# A nanobody against a Methylobacterium DUF6883 protein

The starting design was a 117-residue nanobody that sat with CDR2 along a strand of its target, a DUF6883 domain-containing protein from Methylobacterium, and with CDR1 and CDR3 against a neighboring helix. Every structure and binding effect described here came from prediction, with nothing measured in the lab.

Target sequence: MTDGFVAVTWVVEHAKITRYLLDLSHKEGGSKAKYLLALGFTPDDPETLASALVRHALAHMPGRHVDPPIGLRRVIFEGETETPDGRSLSICAVWELTTLTEIRLITVVPLTK

Starting nanobody: QVQLVESGGGLVQAGDSLRLSCAASGRTFSVFAMGWFRQAPGKERERVASILVGVRWIDYADSVKGRFTISRDNAKRTLYLQMNTLKPEDTAVYYCAARDYSYRTYWGQGTQVTVSS

Modelled complex:
């Protein structure tokens, strides 16, 4: 008998990082980019942000599960995690369960005032 | 605390293929990223390809897209680089790298790849 959990594959699309979350000129993502660039993430090294977002999700398991009226179940992780340079990444990250074993990043919202 | 050992380098002719391997040992459970870098004489080390562990994320340098393929055997903790259609400009020392959740980077000793025309 297994221990009762299912391993998942985390999916973070390159364009989500480079053309949305770290793109100051993006119509909906520019303020997110301002926050994330100020924390030292750069488009030249997109995998560092991708891995920080997965680390953030793992640190805030099990997250808040939401079943929207249309679409797939979402998992929301809210809180802080440490950046590579020791600062604080404080975000609400929204992920979508695309299969039983796959979860995809939808968006990130800074938890700043 | 992560040891990386590369193998598979050598001398080949333009157009040939090579497969590099990188065996990881030690505290590999904390590794979230692995990759291949290369350094030609007189040049800075550059990323060739990288992969995230447990994440569907792979990056390639533009100069190798379509010719090189990175992959990882999770059970064996082994990273591979399949290099096809090799060119003289691919000549370099190739290094395996790993990064752990503390953002520490570990390097292998390097393996020489030489592509003659």
């Amino acid at each position: 008998m297994t221990d009762g959990f299912v391993a998942v594959t985390w999916v973070v699309e390159h364009a989500k990082i480079t053309r949305y979350l770290l793109d100051l000129s993006h119509k909906e993502g520019g303020s997110k980019a301002k926050y994330l660039l100020a924390l030292g993430f750069t488009p030249d090294d997109p995998e560092t942000l991708a891995s920080a977002l997965v680390r953030h999700a793992l640190a805030h398991m099990p997250g808040r599960h939401v079943d929207p009226p249309i679409g797939l179940r979402r998992v929301i992780f809210e809180g802080e995690t440490e950046t590579p340079d020791g600062r604080s990444l404080s975000i609400c990250a929204v992920w979508e369960l695309t299969t039983l074993t796959e979860i995809r990043l939808i968006t990130v919202v800074p938890l700043t005032k | 605390q992560v040891q990386l050992v590369e193998s598979g380098g050598g001398l080949v002719q333009a157009g040939d293929s090579l497969r590099l391997s990188c065996a990881a040992s030690g505290r590999t459970f904390s590794v979230f990223a692995m990759g291949w870098f290369r350094q030609a004489p007189g040049k800075e080390r550059e990323r060739v390809a990288s992969i995230l562990v447990g994440v569907r994320w792979i990056d390639y340098a533009d100069s190798v897209k379509g010719r090189f393929t990175i992959s990882r055997d999770n059970a064996k903790r082994t990273l591979y680089l399949q290099m096809n259609t090799l060119k003289p400009e691919d000549t370099a020392v190739y290094y395996c790298a790993a990064r752990d959740y503390s953002y520490r980077t570990y390097w292998g000793q390097g393996t020489q790849v030489t592509v003659s025309s």

The nanobody's Gly54 and Arg56 made backbone hydrogen bonds to target Trp10, and its Trp57 lay between the target's Val12 loop and Glu47 helix. Numbering runs sequentially along each chain, without an antibody scheme. Substitutions always refer to the nanobody, and each variant was built on the current lead, the best design up to that point.

## The helix face and the pocket beside it

The first variant was Ser50→His/Gly54→Met/Tyr103→Ile. Ser50 had hydrogen-bonded to target Glu47, Gly54 had paired with Trp10, and Tyr103 had rested on Arg55 and Pro84. It scored below the starting design. No reliable pose emerged, so the cause could not be traced.

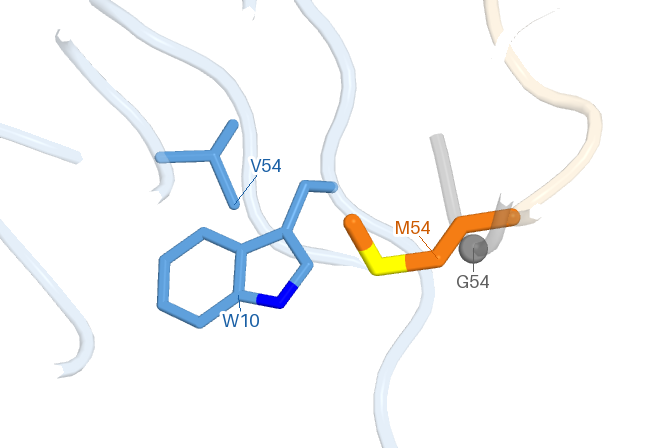
Gly54→Met overlaid on the starting pose near target Trp10 and Val54, with the old side chain gray, the new one orange and target residues blue. Only one of the repeated predictions is pictured each time, with dashes for its possible hydrogen bonds; the text goes by what most predictions agree on, which may be fewer bonds.

Phe32→Trp enlarged a CDR1 ring that touched target Ser51. It was predicted to weaken binding, and the uncertain complex offered no explanation.

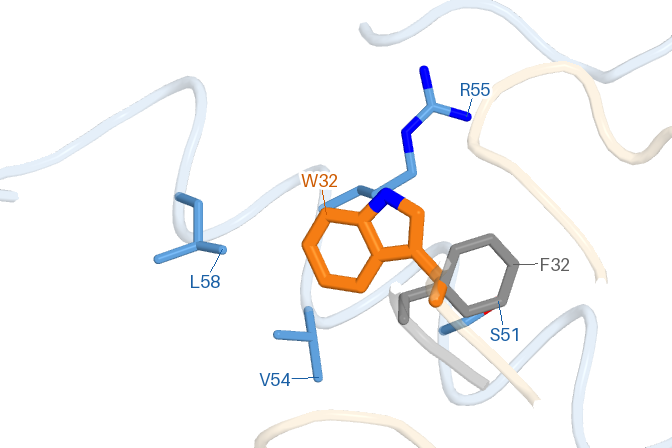
Phe32→Trp beside target Ser51, Val54, Arg55 and Leu58.

Trp57→Phe shrank the ring in a pocket formed by target Val12, His14, Ile17, Pro46, Glu47 and Ala50. This was a poorer predicted binder, with no dependable placement to show why.

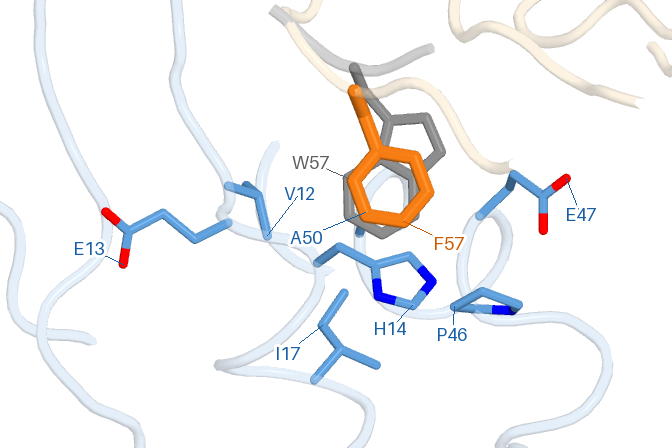
Trp57→Phe among target Val12, His14, Ile17, Pro46, Glu47 and Ala50.

Trp57→Lys/Asp59→Thr/Tyr103→Trp changed the same pocket residue, an aspartate hydrogen-bonded to target His14, and the tyrosine on Arg55 and Pro84. The variant was predicted to bind more weakly. Its pose was unresolved, though a charged lysine plausibly suited the largely nonpolar pocket badly.

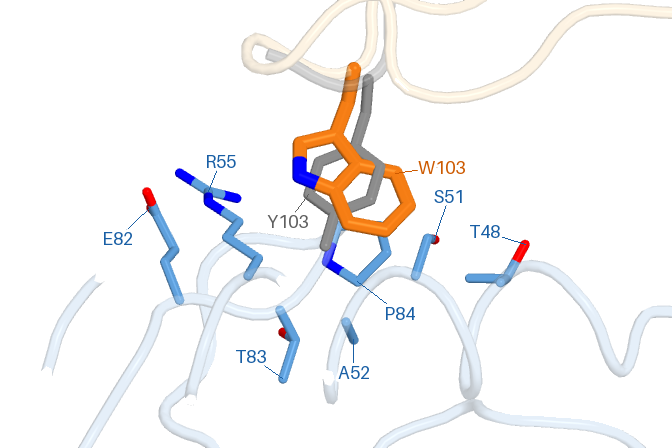
Tyr103→Trp overlaid on the starting pose near target Arg55, Glu82 and Pro84.

Gly54→Asp/Asp59→Leu/Tyr103→Leu again replaced the residues meeting target Trp10, His14 and the Arg55/Pro84 patch. It scored below the lead and could not be docked convincingly. Leucine cannot make aspartate's side-chain hydrogen bond, which may have contributed.

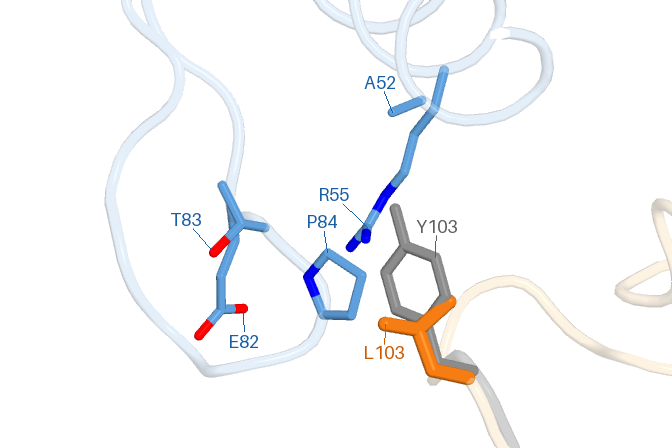
Tyr103→Leu overlaid on the starting pose near target Ala52, Arg55 and Pro84.

## CDR2 and its neighbors

In Gly54→Asn/Ile58→Gln/Thr105→Arg, the glycine had paired with target Trp10, the isoleucine had only grazed His14, and the threonine had no stable partner. The combination was predicted to bind more tightly and became the current lead. The three positions kept much the same contacts, but the nanobody's Tyr103 gained a hydrogen bond to the target's Glu82 backbone, and its Asp59 no longer sat close to the like-charged Glu47. The benefit may have been indirect, and no single substitution could be credited.

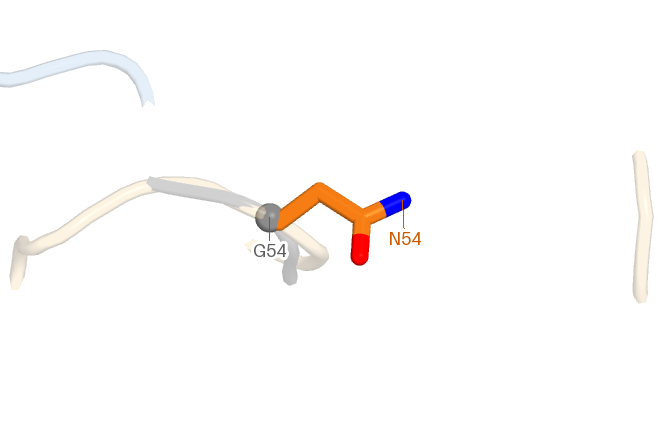
Gly54→Asn, with no target residue near enough to draw.

Leu52→Asn put an amide where leucine had touched target Ala50. It scored far below the lead. The pose was unreliable, leaving the drop unexplained.

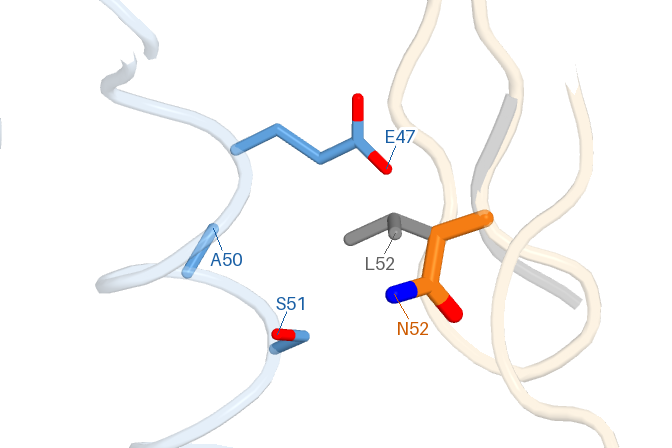
Leu52→Asn overlaid on the lead's pose near target Glu47, Ala50 and Ser51.

Next came Asn54→Thr/Asp59→Glu/Tyr101→Arg. Asn54 had paired with target Trp10, Asp59 had brushed His14 and Pro46, and Tyr101 had lain against Arg55 and bonded to it through the backbone. This was a much poorer predicted binder. Without a trustworthy pose, repulsion between the new arginine and target Arg55 remained only a guess.

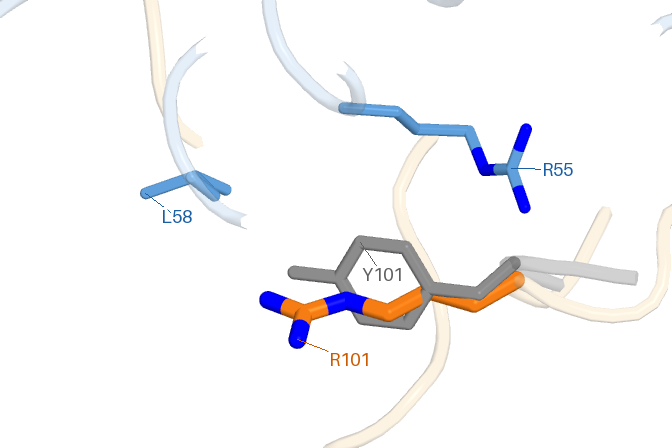
Tyr101→Arg overlaid on the lead's pose near target Arg55 and Leu58.

Trp57→Phe was then tried on the current lead, where tryptophan still filled the pocket between target Val12 and Ala50. This time it was predicted to strengthen binding, and it was kept. Phenylalanine touched the same residues. The nanobody's Asn54 lost its bond to Trp10, but Arg56 gained a backbone bond to target Val12, Asp59 settled against His14, and framework Arg47 reached the Asp44 backbone. The smaller ring perhaps let CDR2 reseat, a benefit that apparently depended on the substitutions already carried.

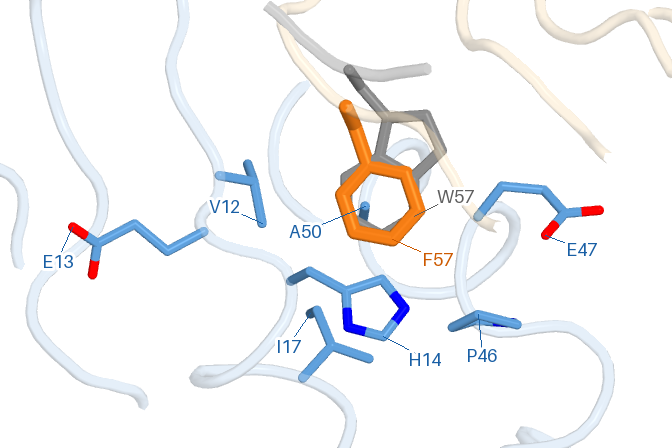
Trp57→Phe among target Val12, Glu13, His14, Ile17, Pro46 and Ala50.

## Around Asp45, Glu47 and Ser51

Arg99→Lys altered a CDR3 residue that formed a salt bridge with target Asp45 and a hydrogen bond with Thr48. It scored above the lead and replaced it. Lysine kept both interactions, while the nanobody's Tyr103 lost a contact with target Thr83, so the contacts did not explain the gain.

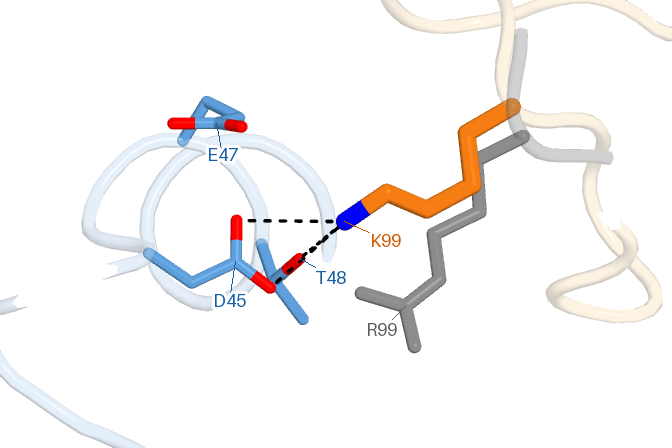
Arg99→Lys beside target Asp45, Glu47 and Thr48.

Leu52→Gly/Asp59→Met/Tyr103→Asn removed a leucine lying against target Glu47, Ala50 and Ser51, an aspartate bonded to His14, and a tyrosine meeting Thr48, Arg55 and Pro84. The change was expected to hurt considerably. Gly52 made no lasting contact, Met59 touched His14 without a hydrogen bond, and Asn103 only skimmed the surface. The nanobody's Phe57 also lost target Ile17. These losses probably outweighed a new salt bridge from its Arg105 to Asp45.

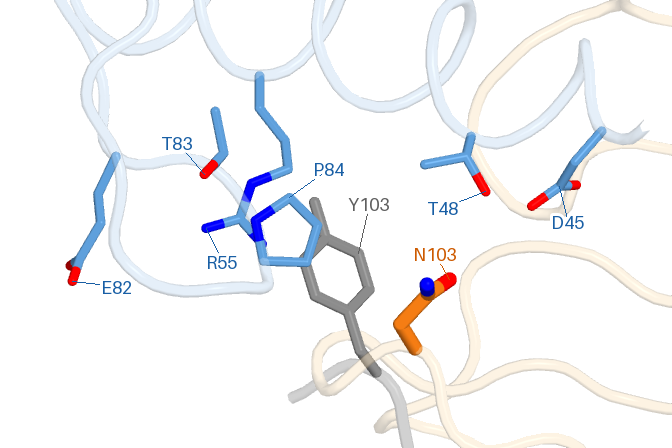
Tyr103→Asn near target Thr48, Arg55, Glu82 and Pro84.

Ser50→Thr/Leu52→Arg/Asp59→Tyr changed the serine bonded to target Glu47, along with that same leucine and aspartate. It was predicted to bind far more weakly. No credible pose was found; three larger side chains may have crowded the interface.

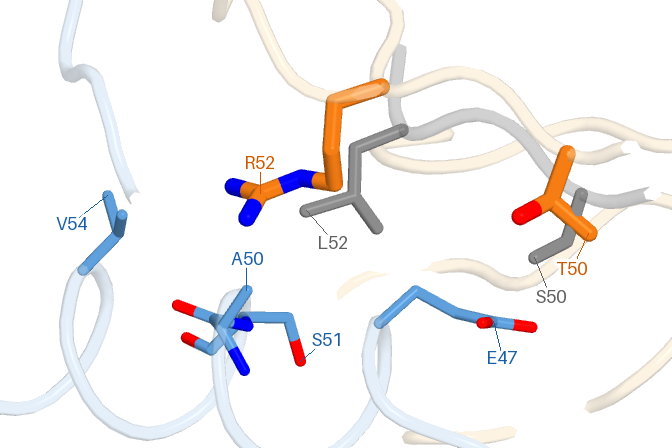
Leu52→Arg and Ser50→Thr near target Glu47, Ala50, Ser51 and Val54.

Phe32→Trp/Leu52→Asn/Tyr101→Asn replaced residues touching target Ser51, the Glu47–Ser51 stretch and Arg55, respectively. It scored far above the lead and took its place. Trp32 spread across target Ser51, Ala52 and Arg55. Asn52 hydrogen-bonded to Ser51 and the Glu47 backbone, and Asn101 made a backbone bond to Arg55. The nanobody's Asn54 also gained bonds to Ser51, and its Ala33 met Glu47.

Two of these substitutions had scored worse alone in earlier leads. Perhaps removing the Tyr101 ring made room for tryptophan and let the amides reach the helix's polar groups, but no variant separated that idea from the effect of the intervening changes.

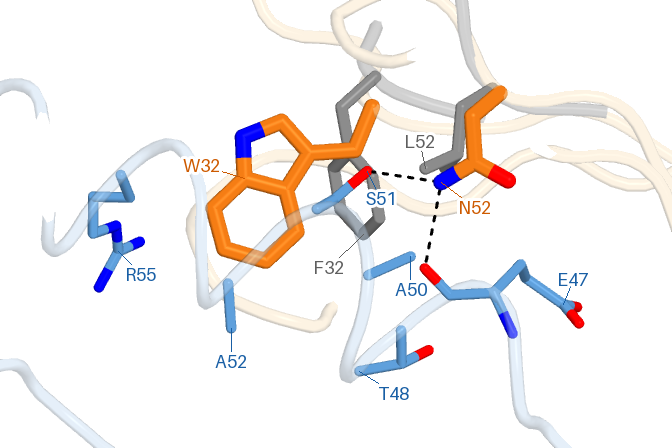
Leu52→Asn and Phe32→Trp beside target Glu47, Ser51, Ala52 and Arg55.

## The pocket and the Trp10 strand

Phe57→Trp restored the larger ring where phenylalanine touched target Val12, Glu13, His14, Ile17, Pro46, Glu47 and Ala50. It was predicted to weaken binding sharply. Tryptophan kept all those contacts except Glu13, and the nanobody's Arg56 picked up target Thr9, but its Ala33 and Ser50 both lost Glu47. In this background, the extra bulk seemed to ease them away from the helix.

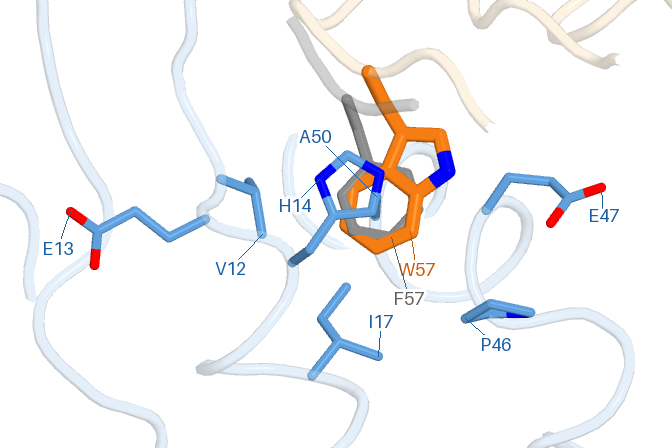
Phe57→Trp among target Val12, His14, Ile17, Pro46, Glu47 and Ala50.

In Asn52→Ala/Val55→Ile/Arg105→Asp, the asparagine had bonded to target Glu47 and Ser51, the valine had nestled among Trp10, Val11, Val12, Ala50 and Val54, and the arginine had paired with Asp45. The result was a far poorer predicted binder, with an uncertain pose. Lost hydrogen bonds and an acid facing Asp45 were both plausible causes.

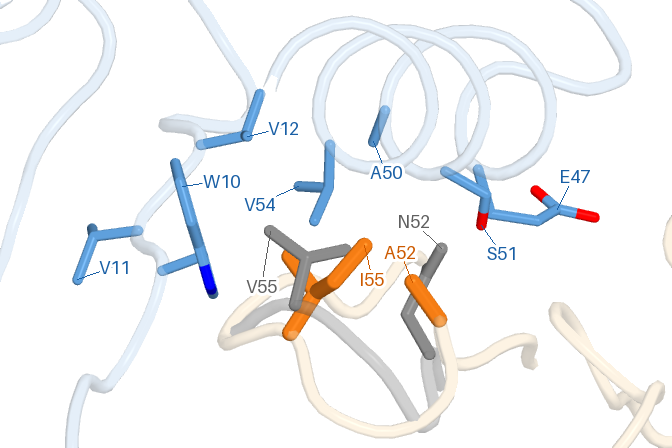
Val55→Ile and Asn52→Ala near target Trp10, Val12, Glu47 and Ser51.

Asn52→Tyr/Val55→Leu/Phe57→Tyr enlarged the residues at target Ser51, the Trp10 strand and the pocket. It scored well below the lead and found no settled position, possibly because these snug sites had little spare room.

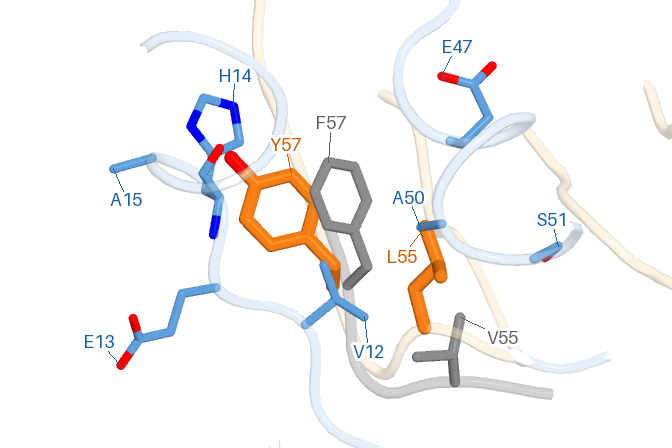
Val55→Leu and Phe57→Tyr overlaid on the lead's pose near target Val12, His14 and Ala50.

Arg56→Ser/Phe57→Ala/Gln58→Tyr replaced an arginine that paired with the target's Trp10 and Val12 backbone and formed a salt bridge with Glu102, the pocket ring, and a glutamine just reaching His14. This was expected to hurt badly. The complex was too uncertain to interpret, but an emptied pocket and a lost salt bridge would fit the outcome.

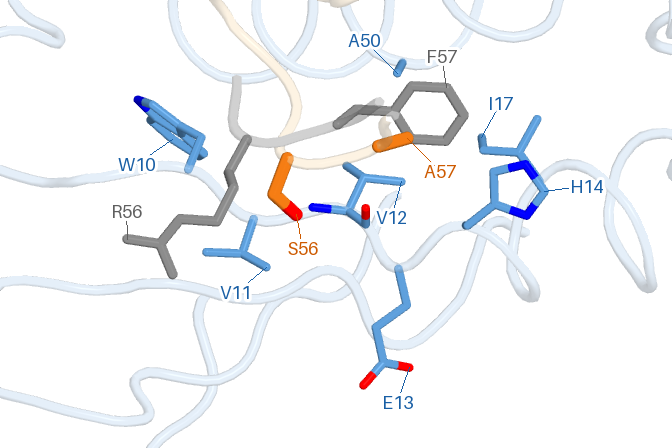
Phe57→Ala and Arg56→Ser overlaid on the lead's pose near target Trp10, Val12, His14 and Ile17.

## What this target wants

The best design carried Phe32→Trp/Leu52→Asn/Gly54→Asn/Trp57→Phe/Ile58→Gln/Arg99→Lys/Tyr101→Asn/Thr105→Arg. It scored far above the start, with a confidently predicted interface.

Final nanobody: QVQLVESGGGLVQAGDSLRLSCAASGRTFSVWAMGWFRQAPGKERERVASINVNVRFQDYADSVKGRFTISRDNAKRTLYLQMNTLKPEDTAVYYCAAKDNSYRRYWGQGTQVTVSS

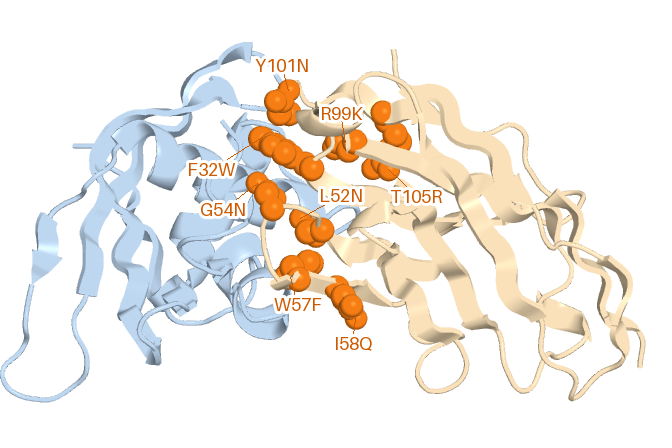
The final complex, with the target pale blue, the nanobody pale orange and side chains that differ from the start as orange spheres.

The predictions favor a closely fitted CDR2: a compact valine at 55, arginine at 56 following the target's strand and reaching Glu102, and, once the surrounding substitutions are present, phenylalanine at 57. Small polar groups suit the nearby surface, with nanobody Ser50 bonding to target Glu47, Asn52 and Asn54 to Ser51, and Asp59 to His14.

They also favor positive charges facing the target's acids, with nanobody Lys99 and Arg105 at Asp45 and Arg47 at Glu47. The nanobody's Trp32 and Tyr103 supply broad rings over the helix and the Pro84 patch, although Trp32 helped only in a combination that included Asn52 and Asn101.

The predictions argue against emptying or overfilling the pocket, crowding CDR2 and placing an acid opposite target Asp45. Every variant that replaced nanobody Ser50, Val55, Asp59 or Tyr103 scored worse, though always with other substitutions alongside. Nanobody positions 32, 52 and 57 showed that a residue's predicted value can reverse when the rest of the design changes.